Minibinder design against a YdhG-like domain-containing protein

Target sequence: MKSEVAKSIDEYIGRFPKDVQDILQKVRSIIQKEAPEASEAISYAMPTFVQNGNLVHFAAYAKHIGFYALPSGNLAFQKEISKYKNGKGSIQFPLDEPIPYTLIKKIVKFRVSENLEKQKKKTQKKKTTNSKKPILKKS

Starting binder, 67 residues: SEKRELLRRFIEEIRAFDPGAVVTVEDVENFVREGFSREDLEDAFGALTKDPELRRRYKRLLRVAFQ

Structure prediction before any mutation:
Amino acid sequence: MKSEVAKSIDEYIGRFPKDVQDILQKVRSIIQKEAPEASEAISYAMPTFVQNGNLVHFAAYAKHIGFYALPSGNLAFQKEISKYKNGKGSIQFPLDEPIPYTLIKKIVKFRVSENLEKQKKKTQKKKTTNSKKPILKKS
Amino acid sequence: SEKRELLRRFIEEIRAFDPGAVVTVEDVENFVREGFSREDLEDAFGALTKDPELRRRYKRLLRVAFQ
């Protein structure tokens, strides 16, 4: 029985014309390079990279690449993405224009750092709550 | 958990229509918690299928998810 929703990023990419496949593989490769410890997944039927939580998602439409940097990614790169159609956590890169691979790289790097920093704060918070704090009394 | 039961039911309807669907209640809940808008997720799914009936089912799922 044939599924309309891909079960892997490989299967997802294989459903598109060759020129679109090449673009999708390059986006995937950039994410893999910037996030070598990330795992691949399909979430909400969409190619997804995961490292300390979801990092980014991406998809191909008829006339654009959808890149999903999450709201924090879109906010951090608000000026650079303003020339593209964008939503709260989504960005549209037209297929009839050069794909801004350098911008994608920067966004992924930011998202990796943001997730890592969130994880570090969790670890530091645990360490602080277990630490003994001397009470200093001086007149 | 009335909302979560509706999400579960609509995902079951999606899977009856497309038995290989990989979407879960947890996926939808995670996307909402991550702060995406409904439009973000409607656009995201529009790239994954050309079947208008499947798209309508996902749109209904998202309406519940964002209530």
């Amino acid at each position: 029985m044939k599924s309309e929703v891909a079960k892997s990023i490989d299967e997802y990419i294989g459903r598109f014309p060759k020129d679109v496949q090449d673009i999708l593989q390059k986006v995937r490769s950039i994410i893999q390079k910037e996030a070598p410890e990330a795992s691949e997944a399909i979430s909400y039927a969409m190619p997804t990279f995961v490292q300390n939580g979801n990092l980014v998602h991406f998809a191909a439409y008829a006339k654009h690449i959808g890149f999903y940097a999450l709201p924090s990614g879109n906010l951090a790169f608000q000026k650079e993405i303003s020339k593209y159609k964008n939503g709260k956590g989504s960005i549209q890169f037209p297929l009839d224009e050069p794909i801004p691979y350098t911008l994608i790289k920067k966004i992924v790097k930011f998202r990796v750092s943001e997730n890592l920093e969130k994880q570090k704060k969790k670890t530091q918070k645990k360490k602080t709550t277990n630490s003994k704090k001397p009470i200093l009394k001086k007149s | 958990s009335e909302k979560r039961e509706l999400l579960r039911r609509f995902i079951e309807e999606i899977r009856a229509f497309d038995p290989g669907a990989v979407v879960t209640v947890e996926d939808v809940e995670n996307f909402v918690r991550e702060g995406f808008s409904r439009e973000d997720l409607e656009d995201a799914f529009g790239a994954l299928t050309k079947d208008p009936e499947l798209r309508r089912r996902y749109k209904r799922l998202l309406r519940v998810a964002f209530q």

The site combines strand and loop residues of the target. At the start, binder Phe31 rests on target Tyr44, binder Phe36 on target His57 and Tyr68, and binder Leu48 on target Ala45, while binder Glu34 reaches target Asn54 and Leu70. All structures and effects come from computational prediction, and none is measured. Every change is made in the binder, and each design is compared with the parent sequence, the best one up to that point.

The first design is Ala47Ser + Leu48Gly, in helix 3. Ala47 has no lasting target contact, and Leu48 lies against target Ala45. The pair is predicted to destabilize the complex, and no reliable binding mode emerges. Glycine removes a nonpolar contact and favors helices poorly, either of which may contribute.

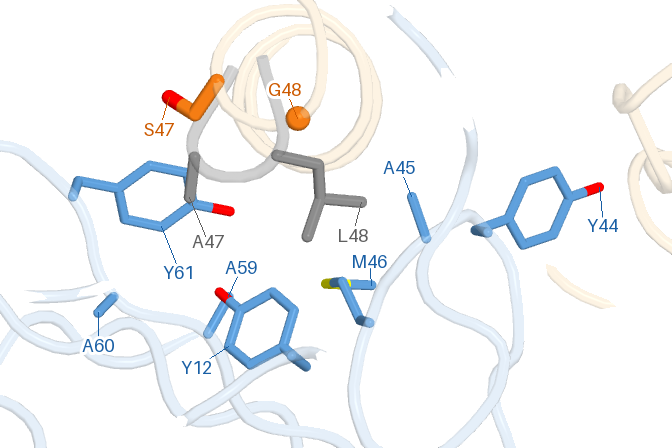
Leu48Gly and Ala47Ser near target Tyr44, Ala45, Met46 and Tyr61, with old side chains gray, new ones orange and target residues blue. Here and below, any dashes link polar atoms that lie close in one sampled model; a bond that most other predictions lack is treated as absent in the text.

Asp40Pro + Ala44Leu alters helix 3 residues that only graze target Tyr68 and Tyr61, respectively. The predicted effect is about neutral, and the parent sequence stays. The binder docks differently, with Pro40 against target Met46, Tyr61 and Tyr68, and Leu44 against target Tyr44 and Ala45. The added nonpolar packing brings no clear net gain.

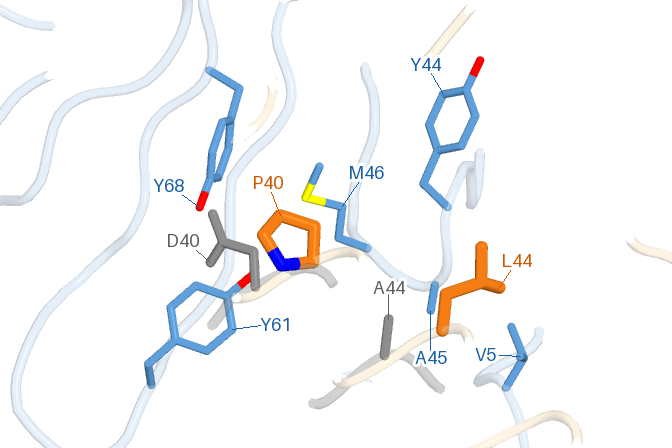
Asp40Pro and Ala44Leu with target Tyr44, Ala45, Met46, Tyr61 and Tyr68, the old binder superimposed on the new pose.

In Gly20Phe + Val22Thr + Ala44Leu, loop residue Gly20 brushes target Ser3, Val22 makes no regular contact, and Ala44 skims target Tyr61. This is expected to be a much weaker binder, and its placement is uncertain. Leucine at 44 was tolerated in the previous design, so the loop changes are the likelier cause.

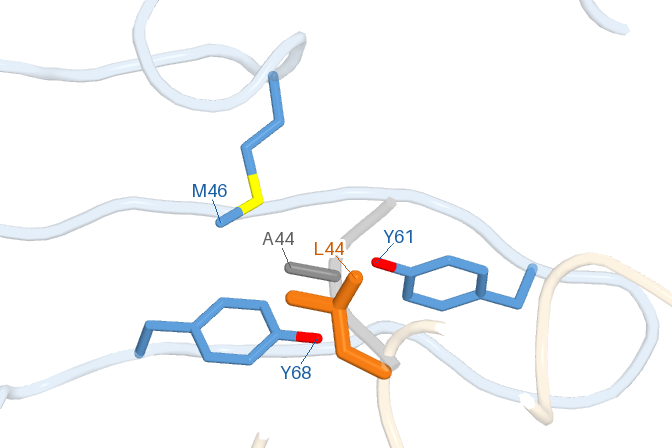
Ala44Leu beside target Met46, Tyr61 and Tyr68.

Gly35Ala + Leu62Phe changes a loop glycine lightly touching target Pro71 and Lys88, and a helix 4 leucine outside the interface. The predicted effect is strongly negative, with no dependable docking. The loop may need a backbone shape that glycine adopts easily, or phenylalanine may disturb the binder's own packing.

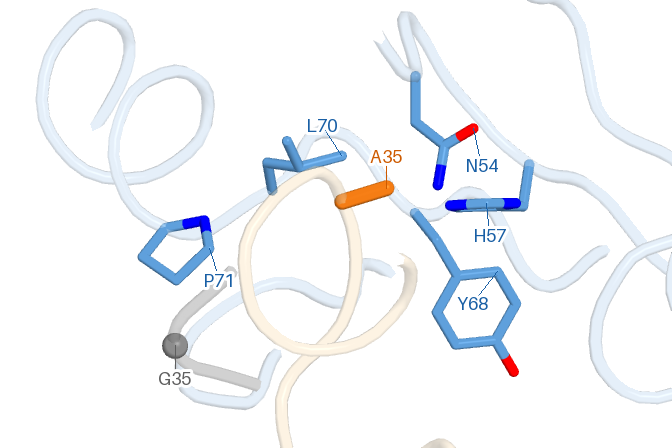
Gly35Ala with target Asn54, His57, Tyr68, Leu70 and Pro71, the variant superimposed on the earlier pose.

Next is Ala21Met + Glu34Ser. Loop residue Ala21 has no stable contact, whereas Glu34, in helix 2, hydrogen-bonds to target Asn54 and leans on Leu70. The changes are predicted to destabilize the complex greatly, leaving its geometry unresolved. Serine is probably too short to serve both partners, though Met21 may share the blame.

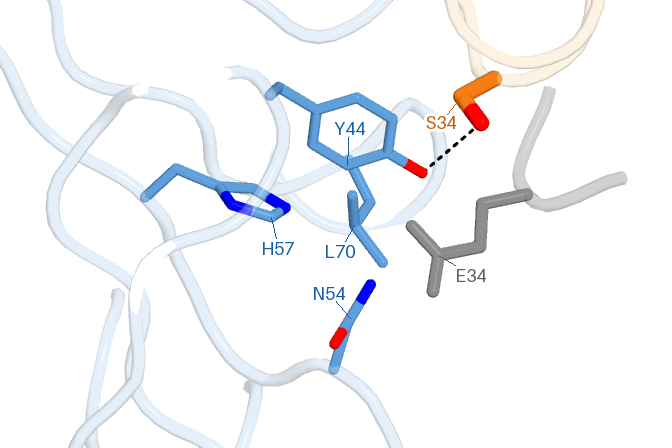
Glu34Ser among target Tyr44, Asn54, His57 and Leu70.

Gly20Glu + Ala47Ser replaces the glycine that brushes target Ser3 and an alanine with no consistent partner. Predicted binding is essentially unchanged, so the parent sequence is retained. The binder shifts, but neither new side chain settles on the target. Serine's tolerance here points toward Leu48Gly as the problem in the first design.

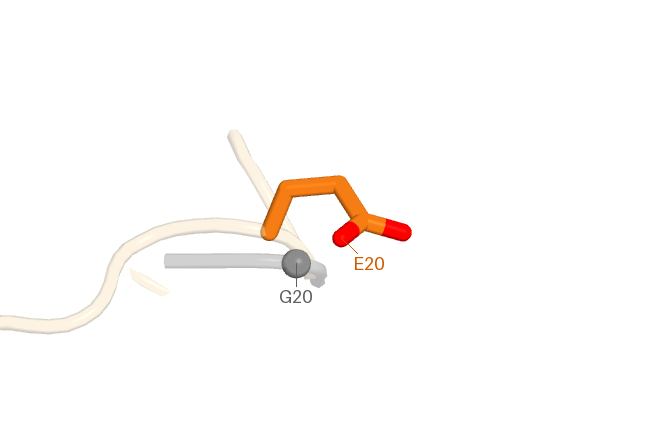
Gly20Glu, with the old binder superimposed on the new pose and no target residue near enough to draw.

Asp27Phe + Glu34Arg removes two acidic residues from helix 2. Asp27 just reaches target Tyr44, and Glu34 contacts target Asn54 and Leu70. A weaker binder is expected, and the model cannot place it with confidence. Arginine reverses the charge at 34 and cannot accept hydrogen bonds as glutamate does, which could matter alongside the new bulk at 27.

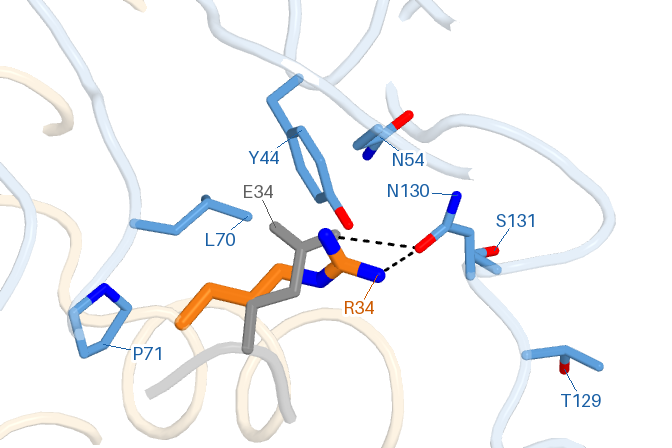
Glu34Arg near target Tyr44, Asn54, Leu70 and Pro71.

Gly35Ser + Leu41His changes the glycine near target Pro71 and Lys88, plus a helix 3 leucine with no persistent target contact. The complex is predicted to be much less stable and has no well-defined arrangement. Both small replacements at 35 thus accompany large losses, hinting at a need for glycine, although a polar histidine could also unsettle the binder's core.

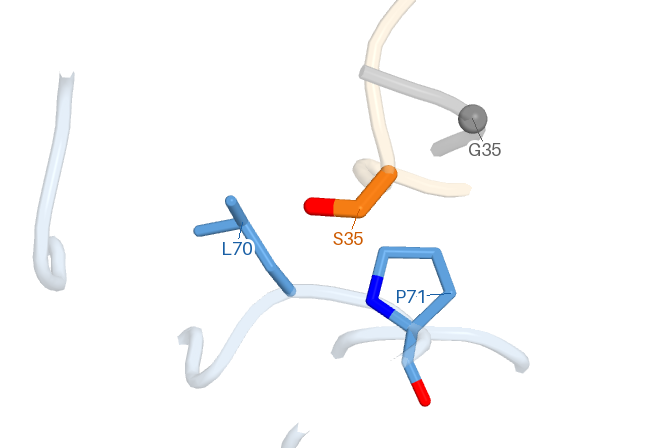
Gly35Ser with target Leu70 and Pro71, the variant superimposed on the earlier pose.

Ala21Gln + Glu34Gln again pairs the noncontacting loop alanine with the glutamate that meets target Asn54 and Leu70. The predicted effect is strongly negative, and the docking is unreliable. Glutamine keeps glutamate's length, so the charge may be what counts. Alternatively, position 21 may not accept a longer side chain.

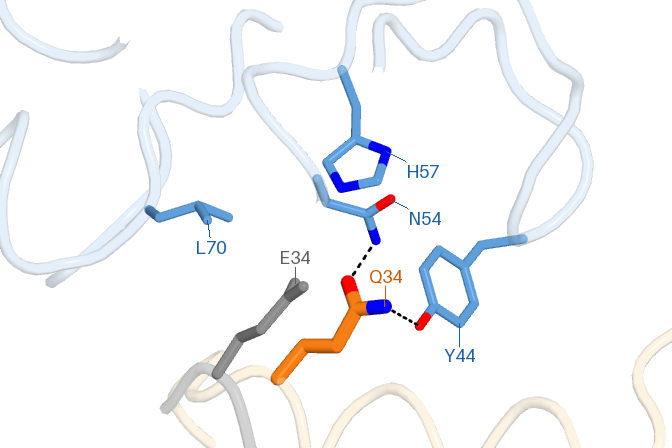
Glu34Gln among target Tyr44, Asn54, His57 and Leu70.

Phe17Glu + Ala44Leu combines a helix 1 position that has no sustained target contact with the alanine skimming target Tyr61. It is predicted to stabilize the complex and becomes the parent sequence. The binder shifts and Leu44 packs against target Tyr44. Binder Val22 now meets target Val5, and binder Asp40 contacts target Gly87 and hydrogen-bonds to the Lys88 backbone. Leucine plausibly fills space that alanine leaves open, but its earlier appearances brought no gain. Glu17 may therefore contribute, although it finds no partner on the target.

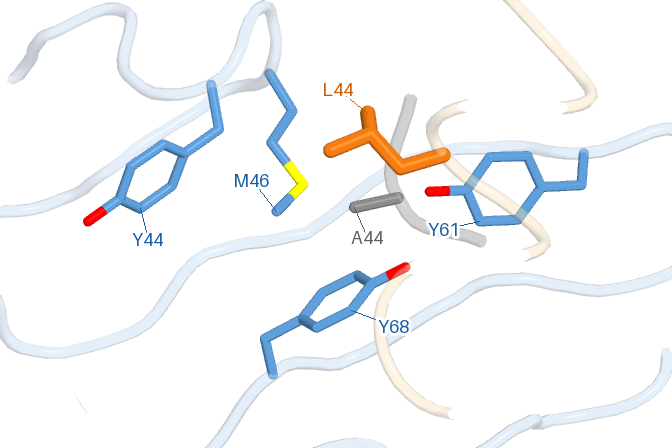
Ala44Leu with target Tyr44, Met46, Tyr61 and Tyr68.

On this parent sequence comes Phe31Tyr + Glu34Gln + Ala47Pro. Phe31 rests on target Tyr44, Glu34 hydrogen-bonds to target Tyr44 and Asn54, and Ala47 now touches target Tyr61. The design is expected to be a far weaker binder, with no trustworthy orientation. Proline can break helix 3, and the other changes alter the groups facing target Tyr44, so any of them could be responsible.

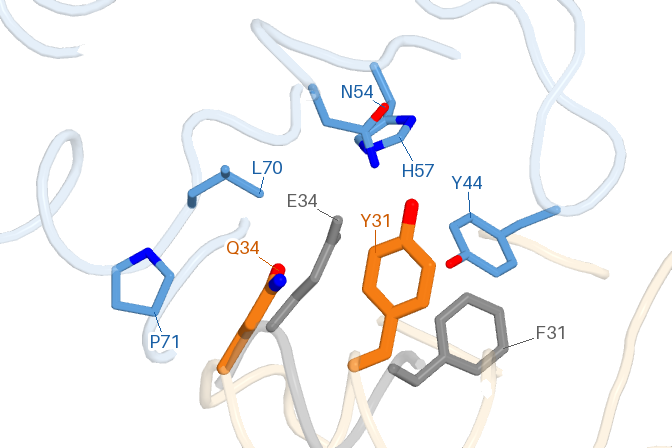
Glu34Gln and Phe31Tyr near target Tyr44, Asn54, His57 and Leu70.

In Val22Thr + Leu48Ser + Ala65Leu, only Val22 has a regular partner, target Val5. Leu48 has by now lost its steady contact, and Ala65 in helix 4 has none. The predicted effect is strongly negative, and the binder's position is unresolved. Threonine puts a hydroxyl into a nonpolar contact and also appeared in an earlier large loss, making it a suspect but not a proven cause.

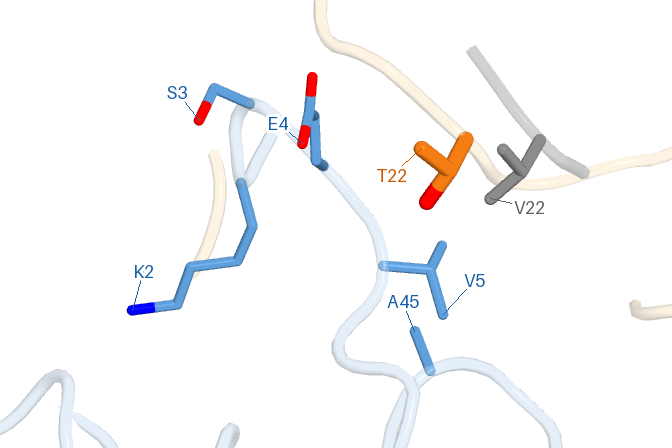
Val22Thr beside target Ser3, Glu4, Val5 and Ala45.

Val28Leu + Asn30Arg falls within helix 2, where Val28 has no lasting target contact and Asn30 grazes target Tyr44. The pair is predicted to destabilize the complex severely, and no credible docking results. Such sparse contacts do not explain the loss.

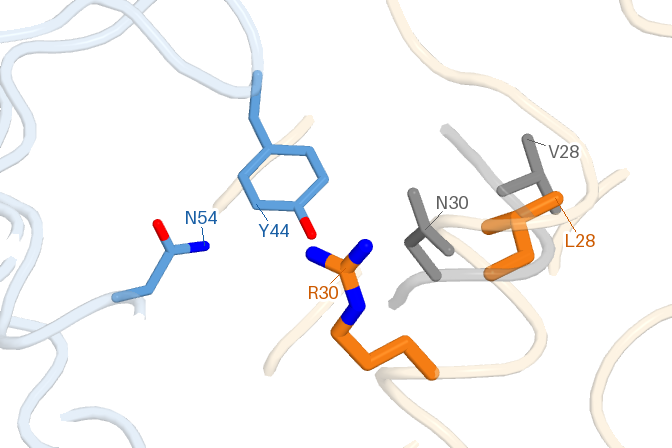
Asn30Arg and Val28Leu near target Tyr44 and Asn54.

Asp18His + Phe31Asn + Phe36Thr changes a loop aspartate with no consistent contact and two phenylalanines. Phe31 lies on target Tyr44, and Phe36 on target Tyr68, Leu70 and Gly89. Much weaker binding is expected, with the placement left uncertain. Small polar side chains probably cannot replace the nonpolar surface these rings bury.

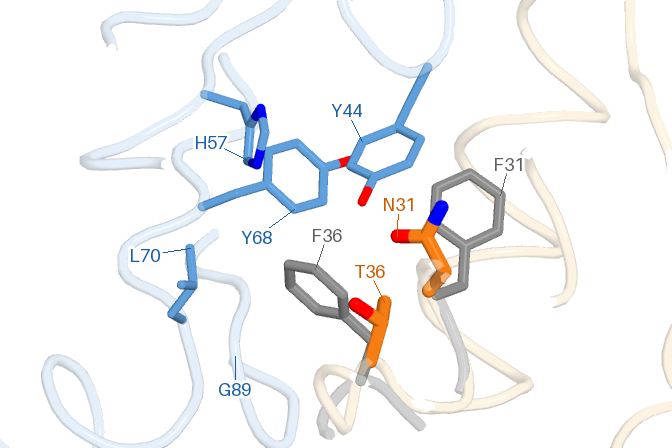
Phe36Thr and Phe31Asn with target Tyr44, His57, Tyr68, Leu70 and Gly89, the variant superimposed on the earlier pose.

Asn30His + Asp40Glu involves the asparagine at the edge of target Tyr44 and an aspartate nestled against target Gly87 through Ser90. Asp40 hydrogen-bonds to the backbone of Lys88, Gly89 and Ser90, and to the Ser90 side chain. The predicted effect is strongly negative, with no reliable binding mode. Glutamate's extra carbon may push the carboxylate out of this close arrangement, though His30 is not tested separately.

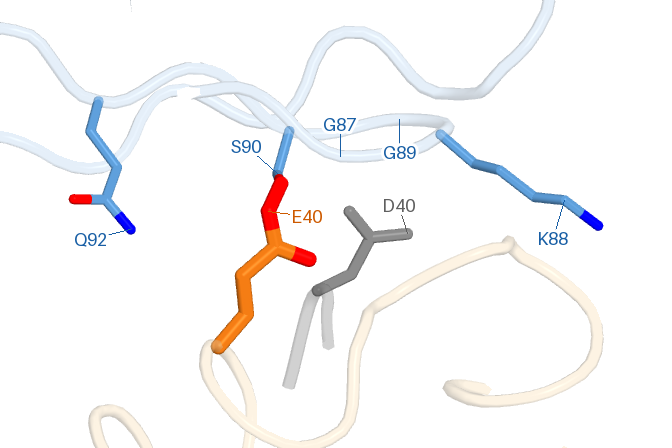
Asp40Glu with target Gly87, Lys88, Gly89, Ser90 and Gln92.

In Gly20Glu + Asp43Glu + Leu48Thr, Gly20 brushes target Ser3 and Leu48 has no stable partner. Asp43, in helix 3, lies against target Tyr61 and hydrogen-bonds to His64 and Gln92. The design is expected to be a stronger binder and takes over as the parent sequence. Glu43 stays on target Tyr61 but now bonds to the Ala62 backbone, Thr48 lightly touches target Ser3, and Glu20 has no steady partner.

The binder also shifts. Its Gly35 forms a backbone-to-backbone hydrogen bond with target Gly89, its Glu34 packs against target Leu70, and its Phe36 trades target Leu70 and Gly89 for Tyr44. Binder Val22 leaves target Val5. Since Gly20Glu was earlier part of a neutral design, the helix 3 changes may be what allows a better fit.

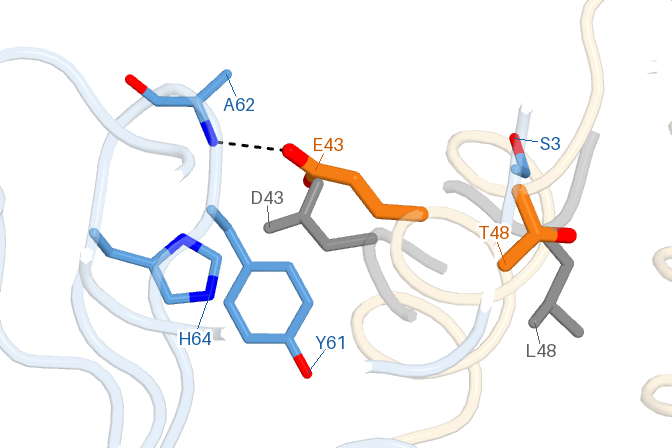
Asp43Glu and Leu48Thr with target Ser3, Tyr61, Ala62 and His64, the old binder superimposed on the new pose.

Phe36Met + Glu43Val replaces the ring lying against target Tyr44, Met46, His57 and Tyr68, and the glutamate contacting target Tyr61 and Ala62. It is predicted to destabilize the complex greatly, and the model settles on no clear arrangement. Flexible methionine may fit this aromatic patch less well, and valine's side chain cannot make the hydrogen bond to Ala62.

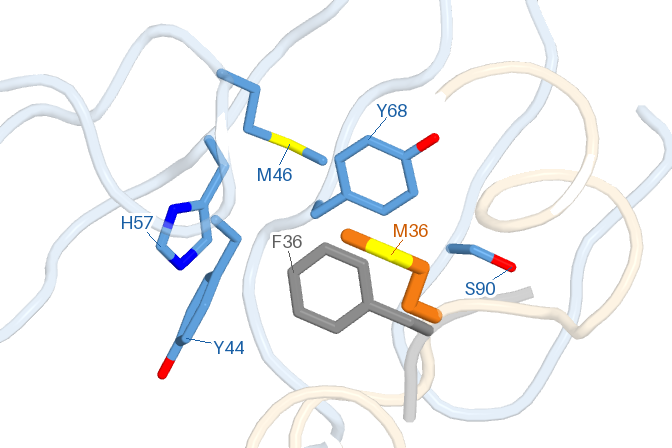
Phe36Met with target Tyr44, Met46, His57 and Tyr68, the variant superimposed on the earlier pose.

With Asn30Arg + Ala47Ser, Asn30 starts out resting against target Tyr44, and Ala47 has no regular contact. The predicted effect is positive, and both changes are kept. Arg30 lies against target Tyr44 and hydrogen-bonds to it, while binder Glu34 loses its bonds to target Tyr44 and His57. Ser47 finds no partner, so the long, hydrogen-donating arginine is the likelier contributor. Its earlier appearance in a large loss may reflect Val28Leu or the different parent sequence.

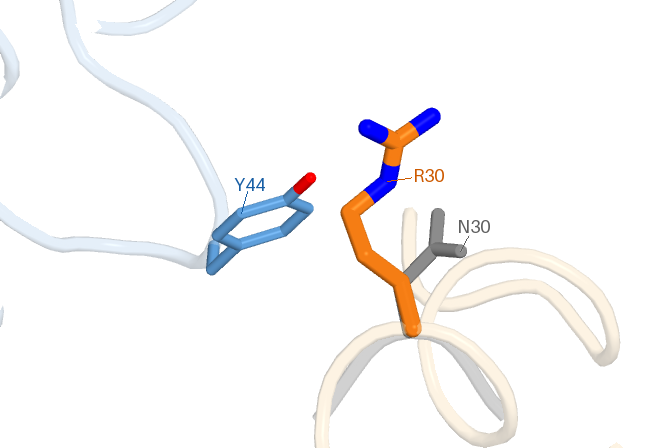
Asn30Arg beside target Tyr44.

This last design is the best overall. It carries Phe17Glu + Gly20Glu + Asn30Arg + Asp43Glu + Ala44Leu + Ala47Ser + Leu48Thr, has a confidently modelled interface, and is expected to be a much stronger binder than the starting sequence.

Final sequence: SEKRELLRRFIEEIRAEDPEAVVTVEDVERFVREGFSREDLEELFGSTTKDPELRRRYKRLLRVAFQ

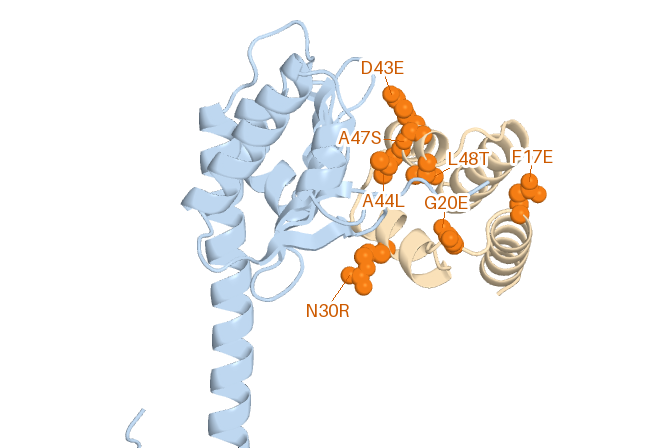
The whole final complex, with the target pale blue, the binder pale orange and side chains that differ from the start as orange spheres.

The predictions favor a binder that surrounds target Tyr44, here with Asp27, Arg30, Phe31, Phe36 and Phe45, where aromatic rings supply packing and arginine adds a hydrogen bond. Binder Phe36 also covers target Met46, His57 and Tyr68, and a leucine at 44 suits the surface formed by target Ala45, Met46 and Tyr61. Acidic side chains are favored beside this patch: binder Asp40 ends up bonded to target His64, Tyr68 and Gln92, Glu43 reaches the target Ala62 backbone, and Glu34 lies on target Leu70. Backbone hydrogen bonds from binder Gly35 to target Gly89 and from binder Thr48 to target Glu4 secure the edges.

The predictions disfavor designs that replace binder Phe31, Glu34, Gly35 or Phe36, lengthen Asp40, put valine at 43 or threonine at 22, or introduce proline at 47 or glycine at 48. Because every change was tested in combination, these preferences are inferences about each position.